Scientist: The target is a KTSC domain-containing protein from Sphingobacterium.

Target sequence: MDLNRTFEYHHQGHEIQFSVTYDPKTHSFNVVEDDNINYILSYNPATREWTSTEDPGPSISVDKLAQLVQKSFGVFV

Starting minibinder sequence: SYNLSKRELIRAIEELLRIAREDGEVGLILFLESLRRKARSVSPSDERKIRGITEFLAAILKFFADDNPRIGRVLRRIERA

A model of the two together, with the target as the first chain:
Amino acid sequence: MDLNRTFEYHHQGHEIQFSVTYDPKTHSFNVVEDDNINYILSYNPATREWTSTEDPGPSISVDKLAQLVQKSFGVFV
Amino acid sequence: SYNLSKRELIRAIEELLRIAREDGEVGLILFLESLRRKARSVSPSDERKIRGITEFLAAILKFFADDNPRIGRVLRRIERA
């Protein structure tokens, strides 16, 4: 069973390829953009907010990234 | 070998939810609630989809089994089914 998903998103004139791996122990996602930068995207169930680590962080808004990740993993996440 | 009926799958998920809630495993709780919703929506006759859900459940449980004997017992039961 593969906990990794990949998808592209068009942003500001170019495509970004995302590779996202779910970590069930922390309920978080390890994200790599274009085989280059990486960061962690997390969901806090108490506040129902999505956040990411910074420097580096996402090249798109956290809200948009969360939408794409949820779509890619389905409703179970 | 992951041969649970729909009823057995849902019972396993519910047992795991009790364990996860007692242990405060918030990530696992969210995963199991979502998986229960998916399992409930599947026809009991759709054996292929039930097996796919069961296999995914087992894969996730492996991340918890070493640190939680109760989860490990459920995992082994699923694997032997």
């Amino acid at each position: 069973m593969d906990l990794n998903r990949t998808f592209e998103y068009h942003h500001q004139g170019h495509e970004i390829q995302f590779s996202v791996t779910y970590d069930p122990k922390t309920h978080s996602f390890n994200v790599v953009e274009d085989d280059n930068i990486n960061y962690i995207l997390s969901y806090n169930p108490a506040t129902r907010e999505w956040t990411s680590t910074e420097d580096p962080g996402p090249s798109i808004s956290v809200d948009k990234l969360a939408q794409l990740v949820q779509k890619s993993f389905g409703v179970f996440v | 070998s992951y041969n649970l009926s729909k009823r057995e799958l849902i019972r396993a998920i519910e047992e795991l939810l009790r364990i996860a809630r007692e242990d405060g495993e918030v990530g696992l709780i969210l995963f199991l609630e979502s998986l229960r919703r998916k399992a409930r929506s599947v026809s009991p006759s759709d054996e292929r989809k039930i097996r796919g859900i069961t296999e995914f459940l087992a894969a996730i449980l492996k991340f918890f089994a070493d640190d939680n004997p109760r989860i490990g017992r459920v995992l082994r039961r699923i694997e032997r089914a």

Colleague: Every structure and binding effect we discuss is predicted by computation, and none is measured.

Scientist: The first step is R37K, in the binder's second helix. What happens?

Colleague: The swap is predicted to be harmless. Neither positively charged side chain keeps a steady contact with the target. Elsewhere, binder F56 loses target F76 and binder A59 loses target M1, at no apparent cost. The starting design remains the parent, the best so far, on which the next swap is made.

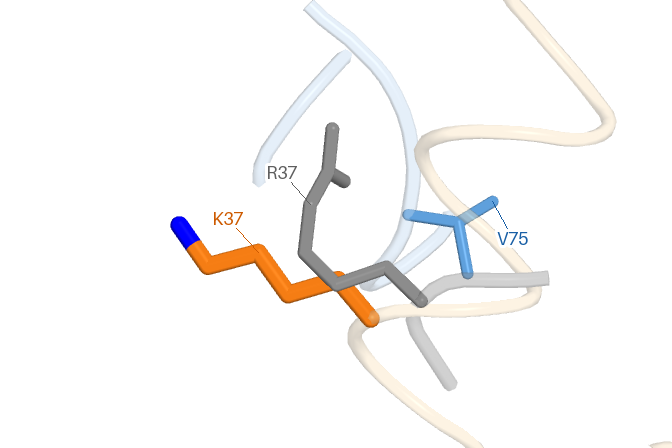
R37K near target V75, with the old side chain in gray, the new one in orange and the target in blue. These views use one predicted model apiece and draw its polar contacts as dashes; the text counts only contacts that most of the models share.

Scientist: What about L30M+G52M, in helices 2 and 3?

Colleague: Predicted binding is about the same. Binder M30 lies against target H27 and P45 as leucine does, which suggests that another hydrophobic side chain can serve there. Binder M52 only grazes target V75, where glycine has no steady contact. Neither swap is kept.

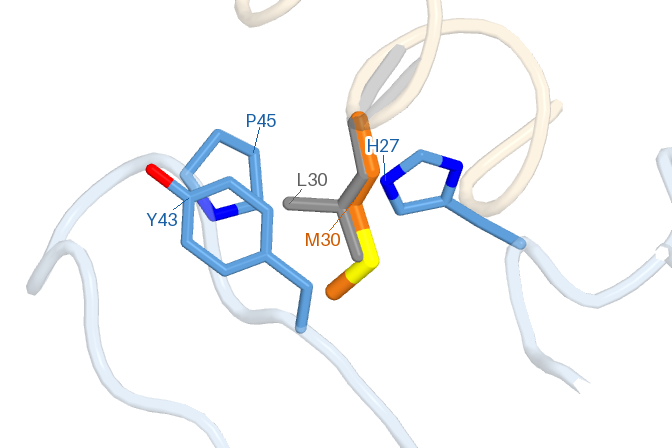
L30M with target H27, Y43 and P45, the old binder overlaid on the new pose.

Scientist: And L30D at the same position?

Colleague: That variant is predicted to bind worse. The leucine that covers target H27 and P45 is gone, and no reliable bound arrangement emerges. A short, charged aspartate probably covers those rings poorly and is costly to remove from water.

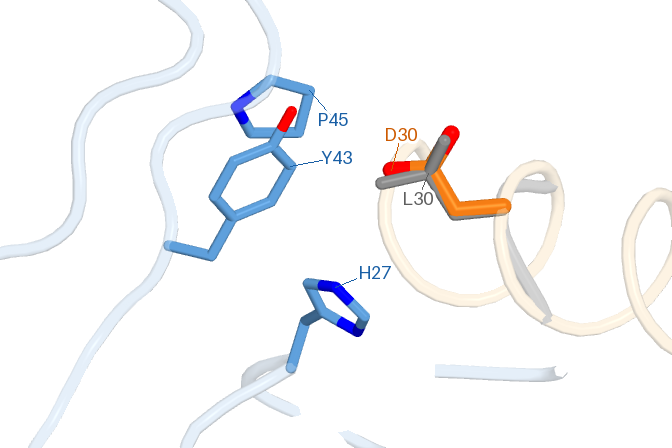
L30D laid onto the parent's pose, with target H27, Y43 and P45.

Scientist: How does F63H fare in helix 3?

Colleague: Its predicted effect is neutral, so the parent stands. Histidine rests on target L3 and P24 just as phenylalanine does, although binder F31 loses its contact with target F76. Position 63 seems to accept a smaller, more polar ring.

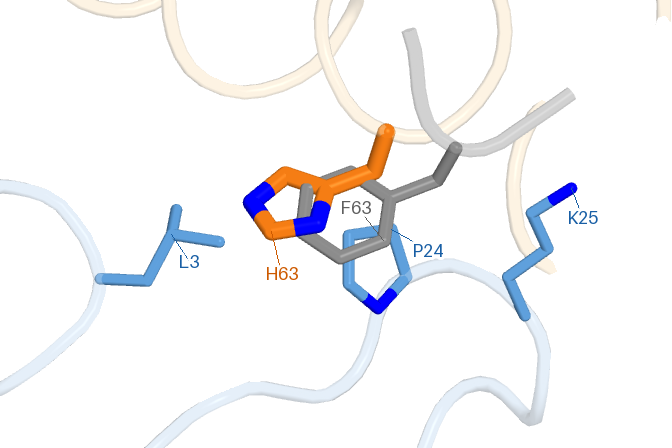
F63H beside target L3, P24 and K25.

Scientist: What does F31Y do in helix 2?

Colleague: It is predicted to impair binding. In the parent, binder F31 meets target F76, but the variant cannot be placed with confidence. Tyrosine adds only a hydroxyl, so that group may be crowded or lack a hydrogen-bond partner in a hydrophobic spot.

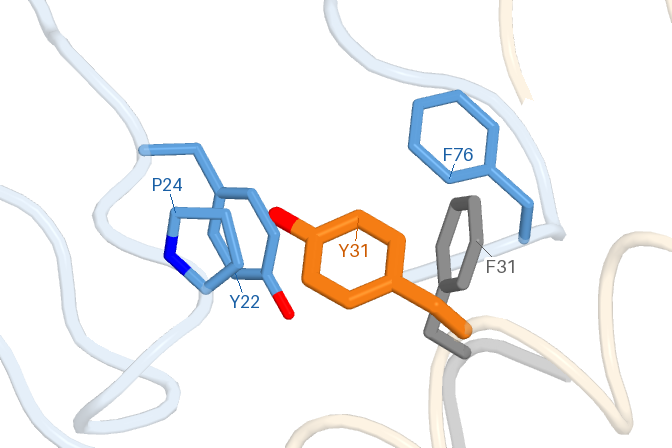
F31Y laid onto the parent's pose, with target Y22, P24 and F76.

Scientist: Suppose both helices change, with S34R+I60Y.

Colleague: The pair makes a poorer predicted binder. In the parent, S34 brushes target F76, and I60 sits against target L3 and P24. The variant's placement is uncertain. Both new side chains are larger and could crowd the interface, but their effects cannot be separated.

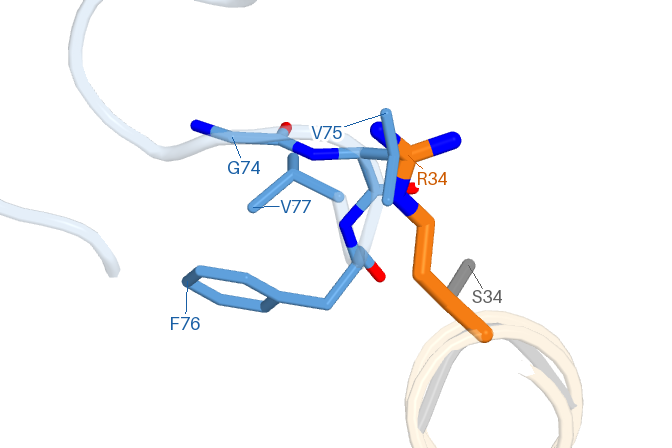
S34R laid onto the parent's pose, with target G74, V75, F76 and V77.

Scientist: What about I60V?

Colleague: This design is predicted to bind better, and it becomes the parent. Binder residue 60 keeps target P24 and trades target L3 for Y22. Valine is hydrophobic and branched like isoleucine but one carbon smaller, which may let helix 3 settle more comfortably against the target.

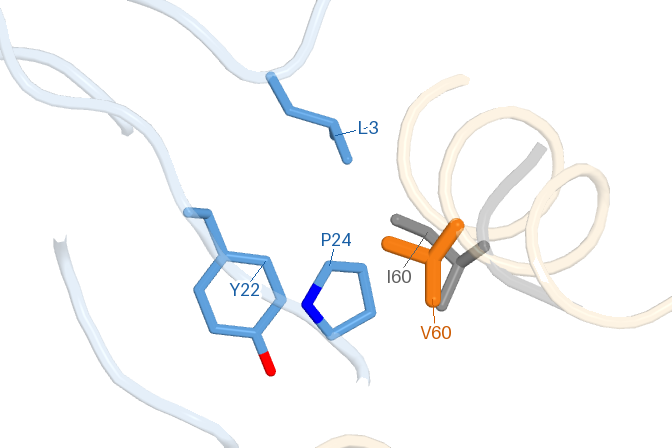
I60V among target L3, Y22 and P24.

Scientist: From that parent, what comes of D23A+V60A?

Colleague: The predicted effect is negative. Binder residue 23, in helix 1, has no steady target contact before or after. Binder A60 retains target P24 but no longer reaches Y22, while binder A59 gains packing against target L3.

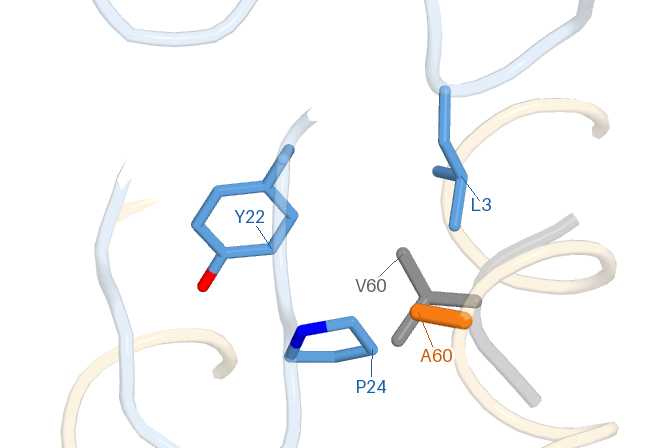
V60A, as part of D23A+V60A, with target L3, Y22 and P24.

Scientist: And V60A by itself?

Colleague: It too is predicted to bind worse, so D23A is not needed to explain the previous step. Again binder residue 60 loses target Y22, and binder A59 gains target L3. Alanine probably leaves empty some space that valine fills. The parent keeps V60.

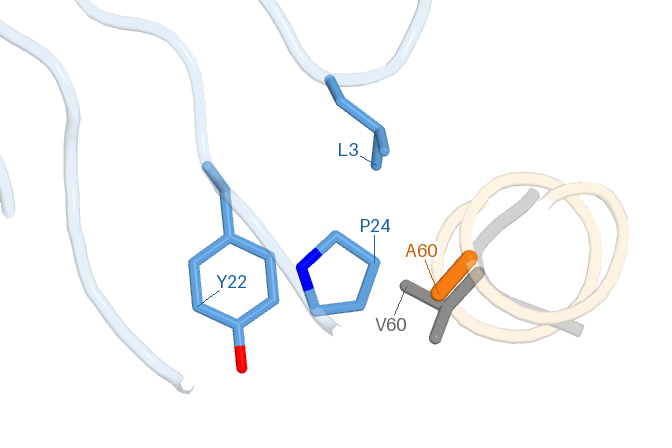
V60A alone, with target L3, Y22 and P24.

Scientist: One turn along helix 3, how does F64W do?

Colleague: It is predicted to be harmful. Tryptophan lies against target P24 and K25, the same partners phenylalanine has, so the contacts don't explain the loss.

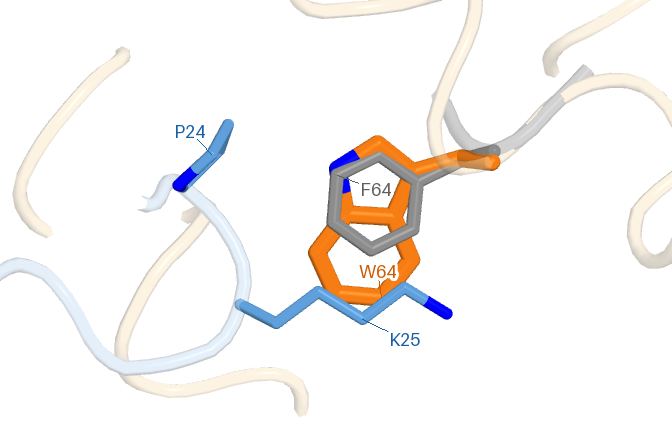
F64W beside target P24 and K25.

Scientist: What happens with F56R, in the same helix?

Colleague: The variant is predicted to bind far worse. Binder F56 nestles among target M1, L3, F73, V75 and F76, a hydrophobic patch formed by both ends of the chain. With arginine, no dependable pose appears. Putting a charge into that patch is likely to be very costly.

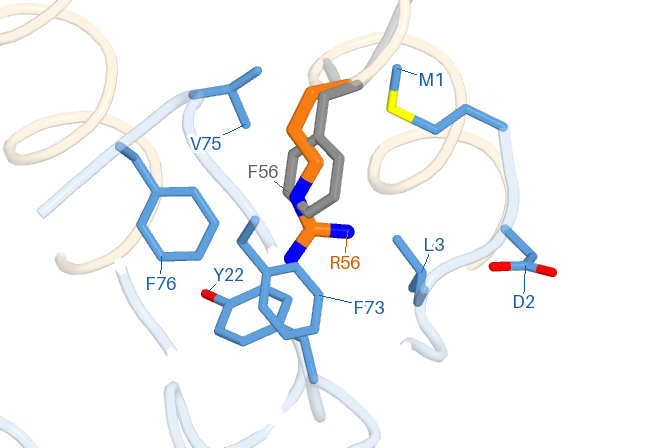
F56R laid onto the parent's pose, with target M1, D2, L3, Y22, F73, V75 and F76.

Scientist: How about L30Y+A59F?

Colleague: Together they are predicted to impair binding severely. The parent's L30 contacts target H27, and its A59 lightly touches target M1 and L3. How the variant would sit is unclear. Either new ring might get in the way, and this step alone cannot say which.

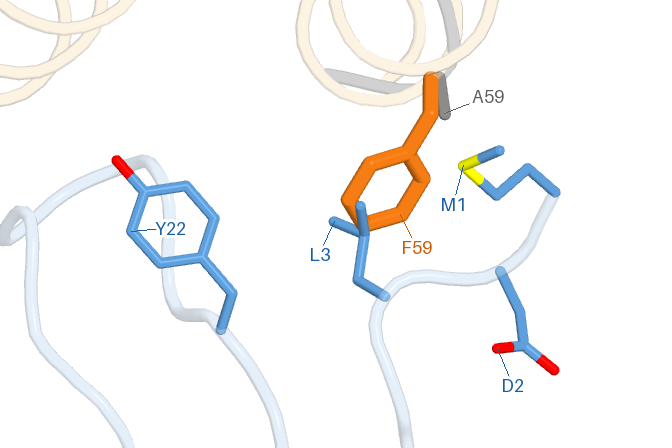
A59F laid onto the parent's pose, with target M1, D2, L3 and Y22.

Scientist: And G27F+F56Y, in helices 2 and 3?

Colleague: That is a poorer predicted binder, and it adopts a different pose. Binder G27 only skims target P24 through H27, whereas F27 presses on target L3, Y22, F29 and F73 and forms a backbone hydrogen bond with Y22. Binder Y56 is left just grazing target F73 and G74. The new ring at 27 seems to take over part of the patch that binder F56 occupies in the parent, though either swap could drive the shift.

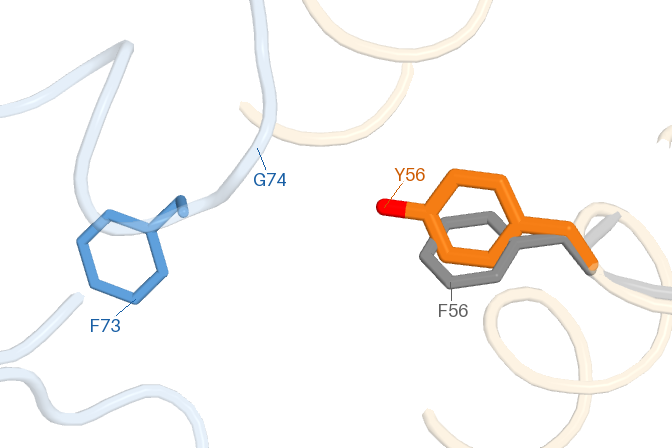
F56Y with target F73 and G74, the old binder overlaid on the new pose.

Scientist: What does G27P+V60A give?

Colleague: It is predicted to bind far better, and both swaps pass into the new parent. Binder P27 sits firmly against target K25, T26 and H27, which glycine only skims. Binder A60 keeps target P24 and loses Y22, while binder S34 and A59 gain packing on target F76 and L3, respectively.

Since V60A alone is predicted to harm the same parent, the credit goes to proline. Its compact ring probably fits this stretch of the target, and its restricted backbone may steady the beginning of helix 2.

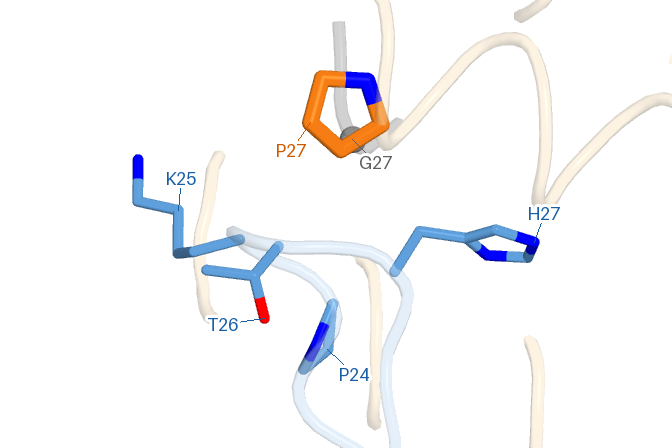
G27P beside target P24, K25, T26 and H27.

Scientist: On this parent, what is the effect of S34F+A60S?

Colleague: The predicted effect is strongly negative. Binder S34 and A60 rest on target F76 and P24, respectively, and the variant finds no convincing placement. Phenylalanine may be too bulky at 34, or serine too polar at 60, but neither is tested alone.

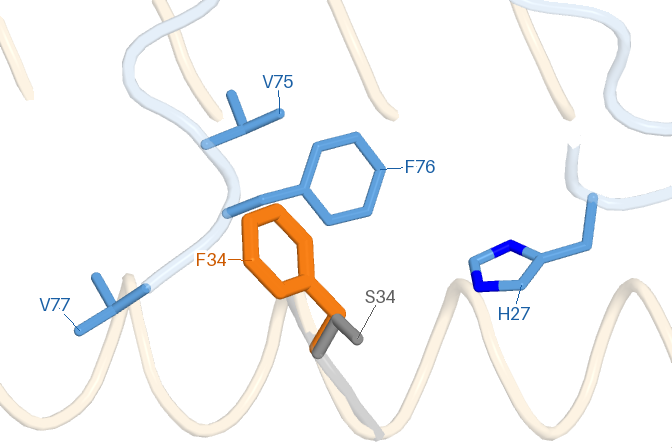
S34F laid onto the parent's pose, with target H27, V75, F76 and V77.

Scientist: What about A59F on its own?

Colleague: It makes a much poorer predicted binder. Binder A59 fits against target L3, and with phenylalanine the pose becomes uncertain. There seems to be room for only a small side chain, which could also account for the L30Y+A59F result.

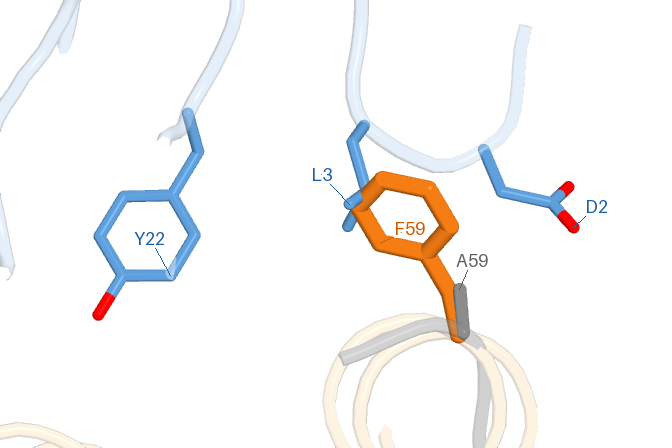
A59F laid onto the parent's pose, with target D2, L3 and Y22.

Scientist: How does F31Y behave in the present parent?

Colleague: Here it is predicted to be very harmful. Binder F31 now contacts target Y22 as well as F76, and tyrosine again leaves no trustworthy pose. Both steps with this swap suggest that the aromatic site cannot accommodate the hydroxyl.

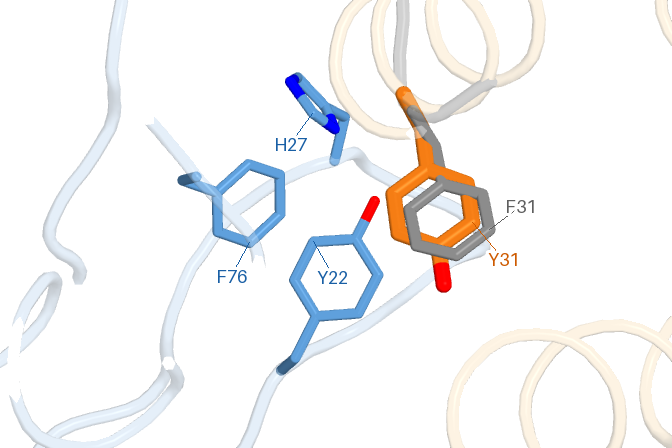
F31Y laid onto the parent's pose, with target Y22, H27 and F76.

Scientist: And P27T?

Colleague: That swap is predicted to impair binding greatly. Threonine keeps target T26 and H27 but loses K25. It also lacks the ring that constrains proline's backbone, so both fit and rigidity may suffer. Proline stays.

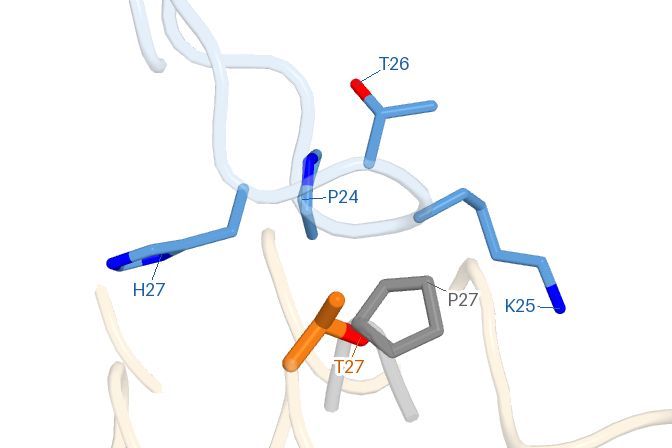
P27T beside target P24, K25, T26 and H27.

Scientist: What comes of L30Y+R37L, both in helix 2?

Colleague: The pair is predicted to be harmless, with no clear gain, so it isn't carried forward. Binder Y30 keeps leucine's contact with target H27 and adds P45, while binder residue 37 still has no steady partner. Tyrosine appears acceptable at 30, which further points to A59F as the trouble in L30Y+A59F.

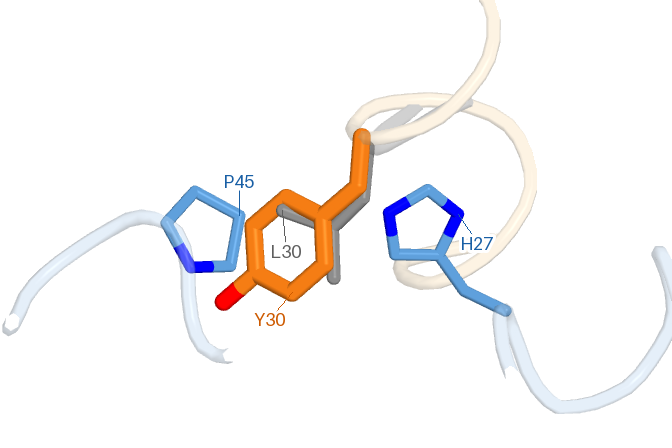
L30Y beside target H27 and P45.

Scientist: Which design is best overall?

Colleague: The one from the G27P+V60A step. It differs from the start by G27P+I60A and is predicted to bind far better, with a confidently modelled interface.

Its sequence is: SYNLSKRELIRAIEELLRIAREDGEVPLILFLESLRRKARSVSPSDERKIRGITEFLAAALKFFADDNPRIGRVLRRIERA

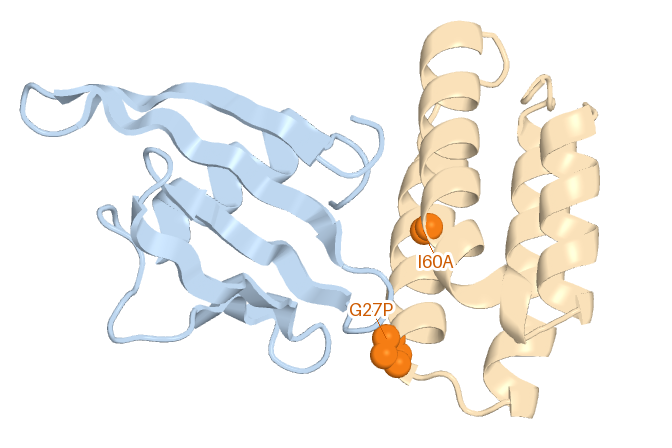
The whole final complex, with the target in pale blue, the binder in pale orange and the side chains that differ from the start as orange spheres.

Scientist: So what does this target want from a binder?

Colleague: The predictions favor a mostly hydrophobic face on helices 2 and 3 that mixes aromatic rings with small side chains. They favor proline at binder position 27, against target K25, T26 and H27. Phenylalanine is preferred at 31, against target Y22 and F76, at 56, against target D2, L3, Y22, F73 and V75, and at 64, against target P24 and K25.

Between those rings, small residues fare best: alanine at binder position 59 and, less certainly, serine at 34. At 60, valine is predicted to beat both isoleucine and alanine when 27 is glycine. The best design has alanine there, and valine alongside P27 is untested.

Binder position 30 appears to accept leucine, methionine or tyrosine, and 37 seems to matter little. Binder F63 lies on target L3, P24 and K25, with a backbone hydrogen bond to K25, though histidine is tolerated there in the starting design. Binder L35 and K38 both contact target V75, and K38 hydrogen-bonds to the backbone of target G74, but no swap probes them.

The predictions argue against aspartate at binder position 30, arginine at 56, tyrosine at 31, threonine in place of proline at 27, tryptophan at 64 and a bulky ring at 59.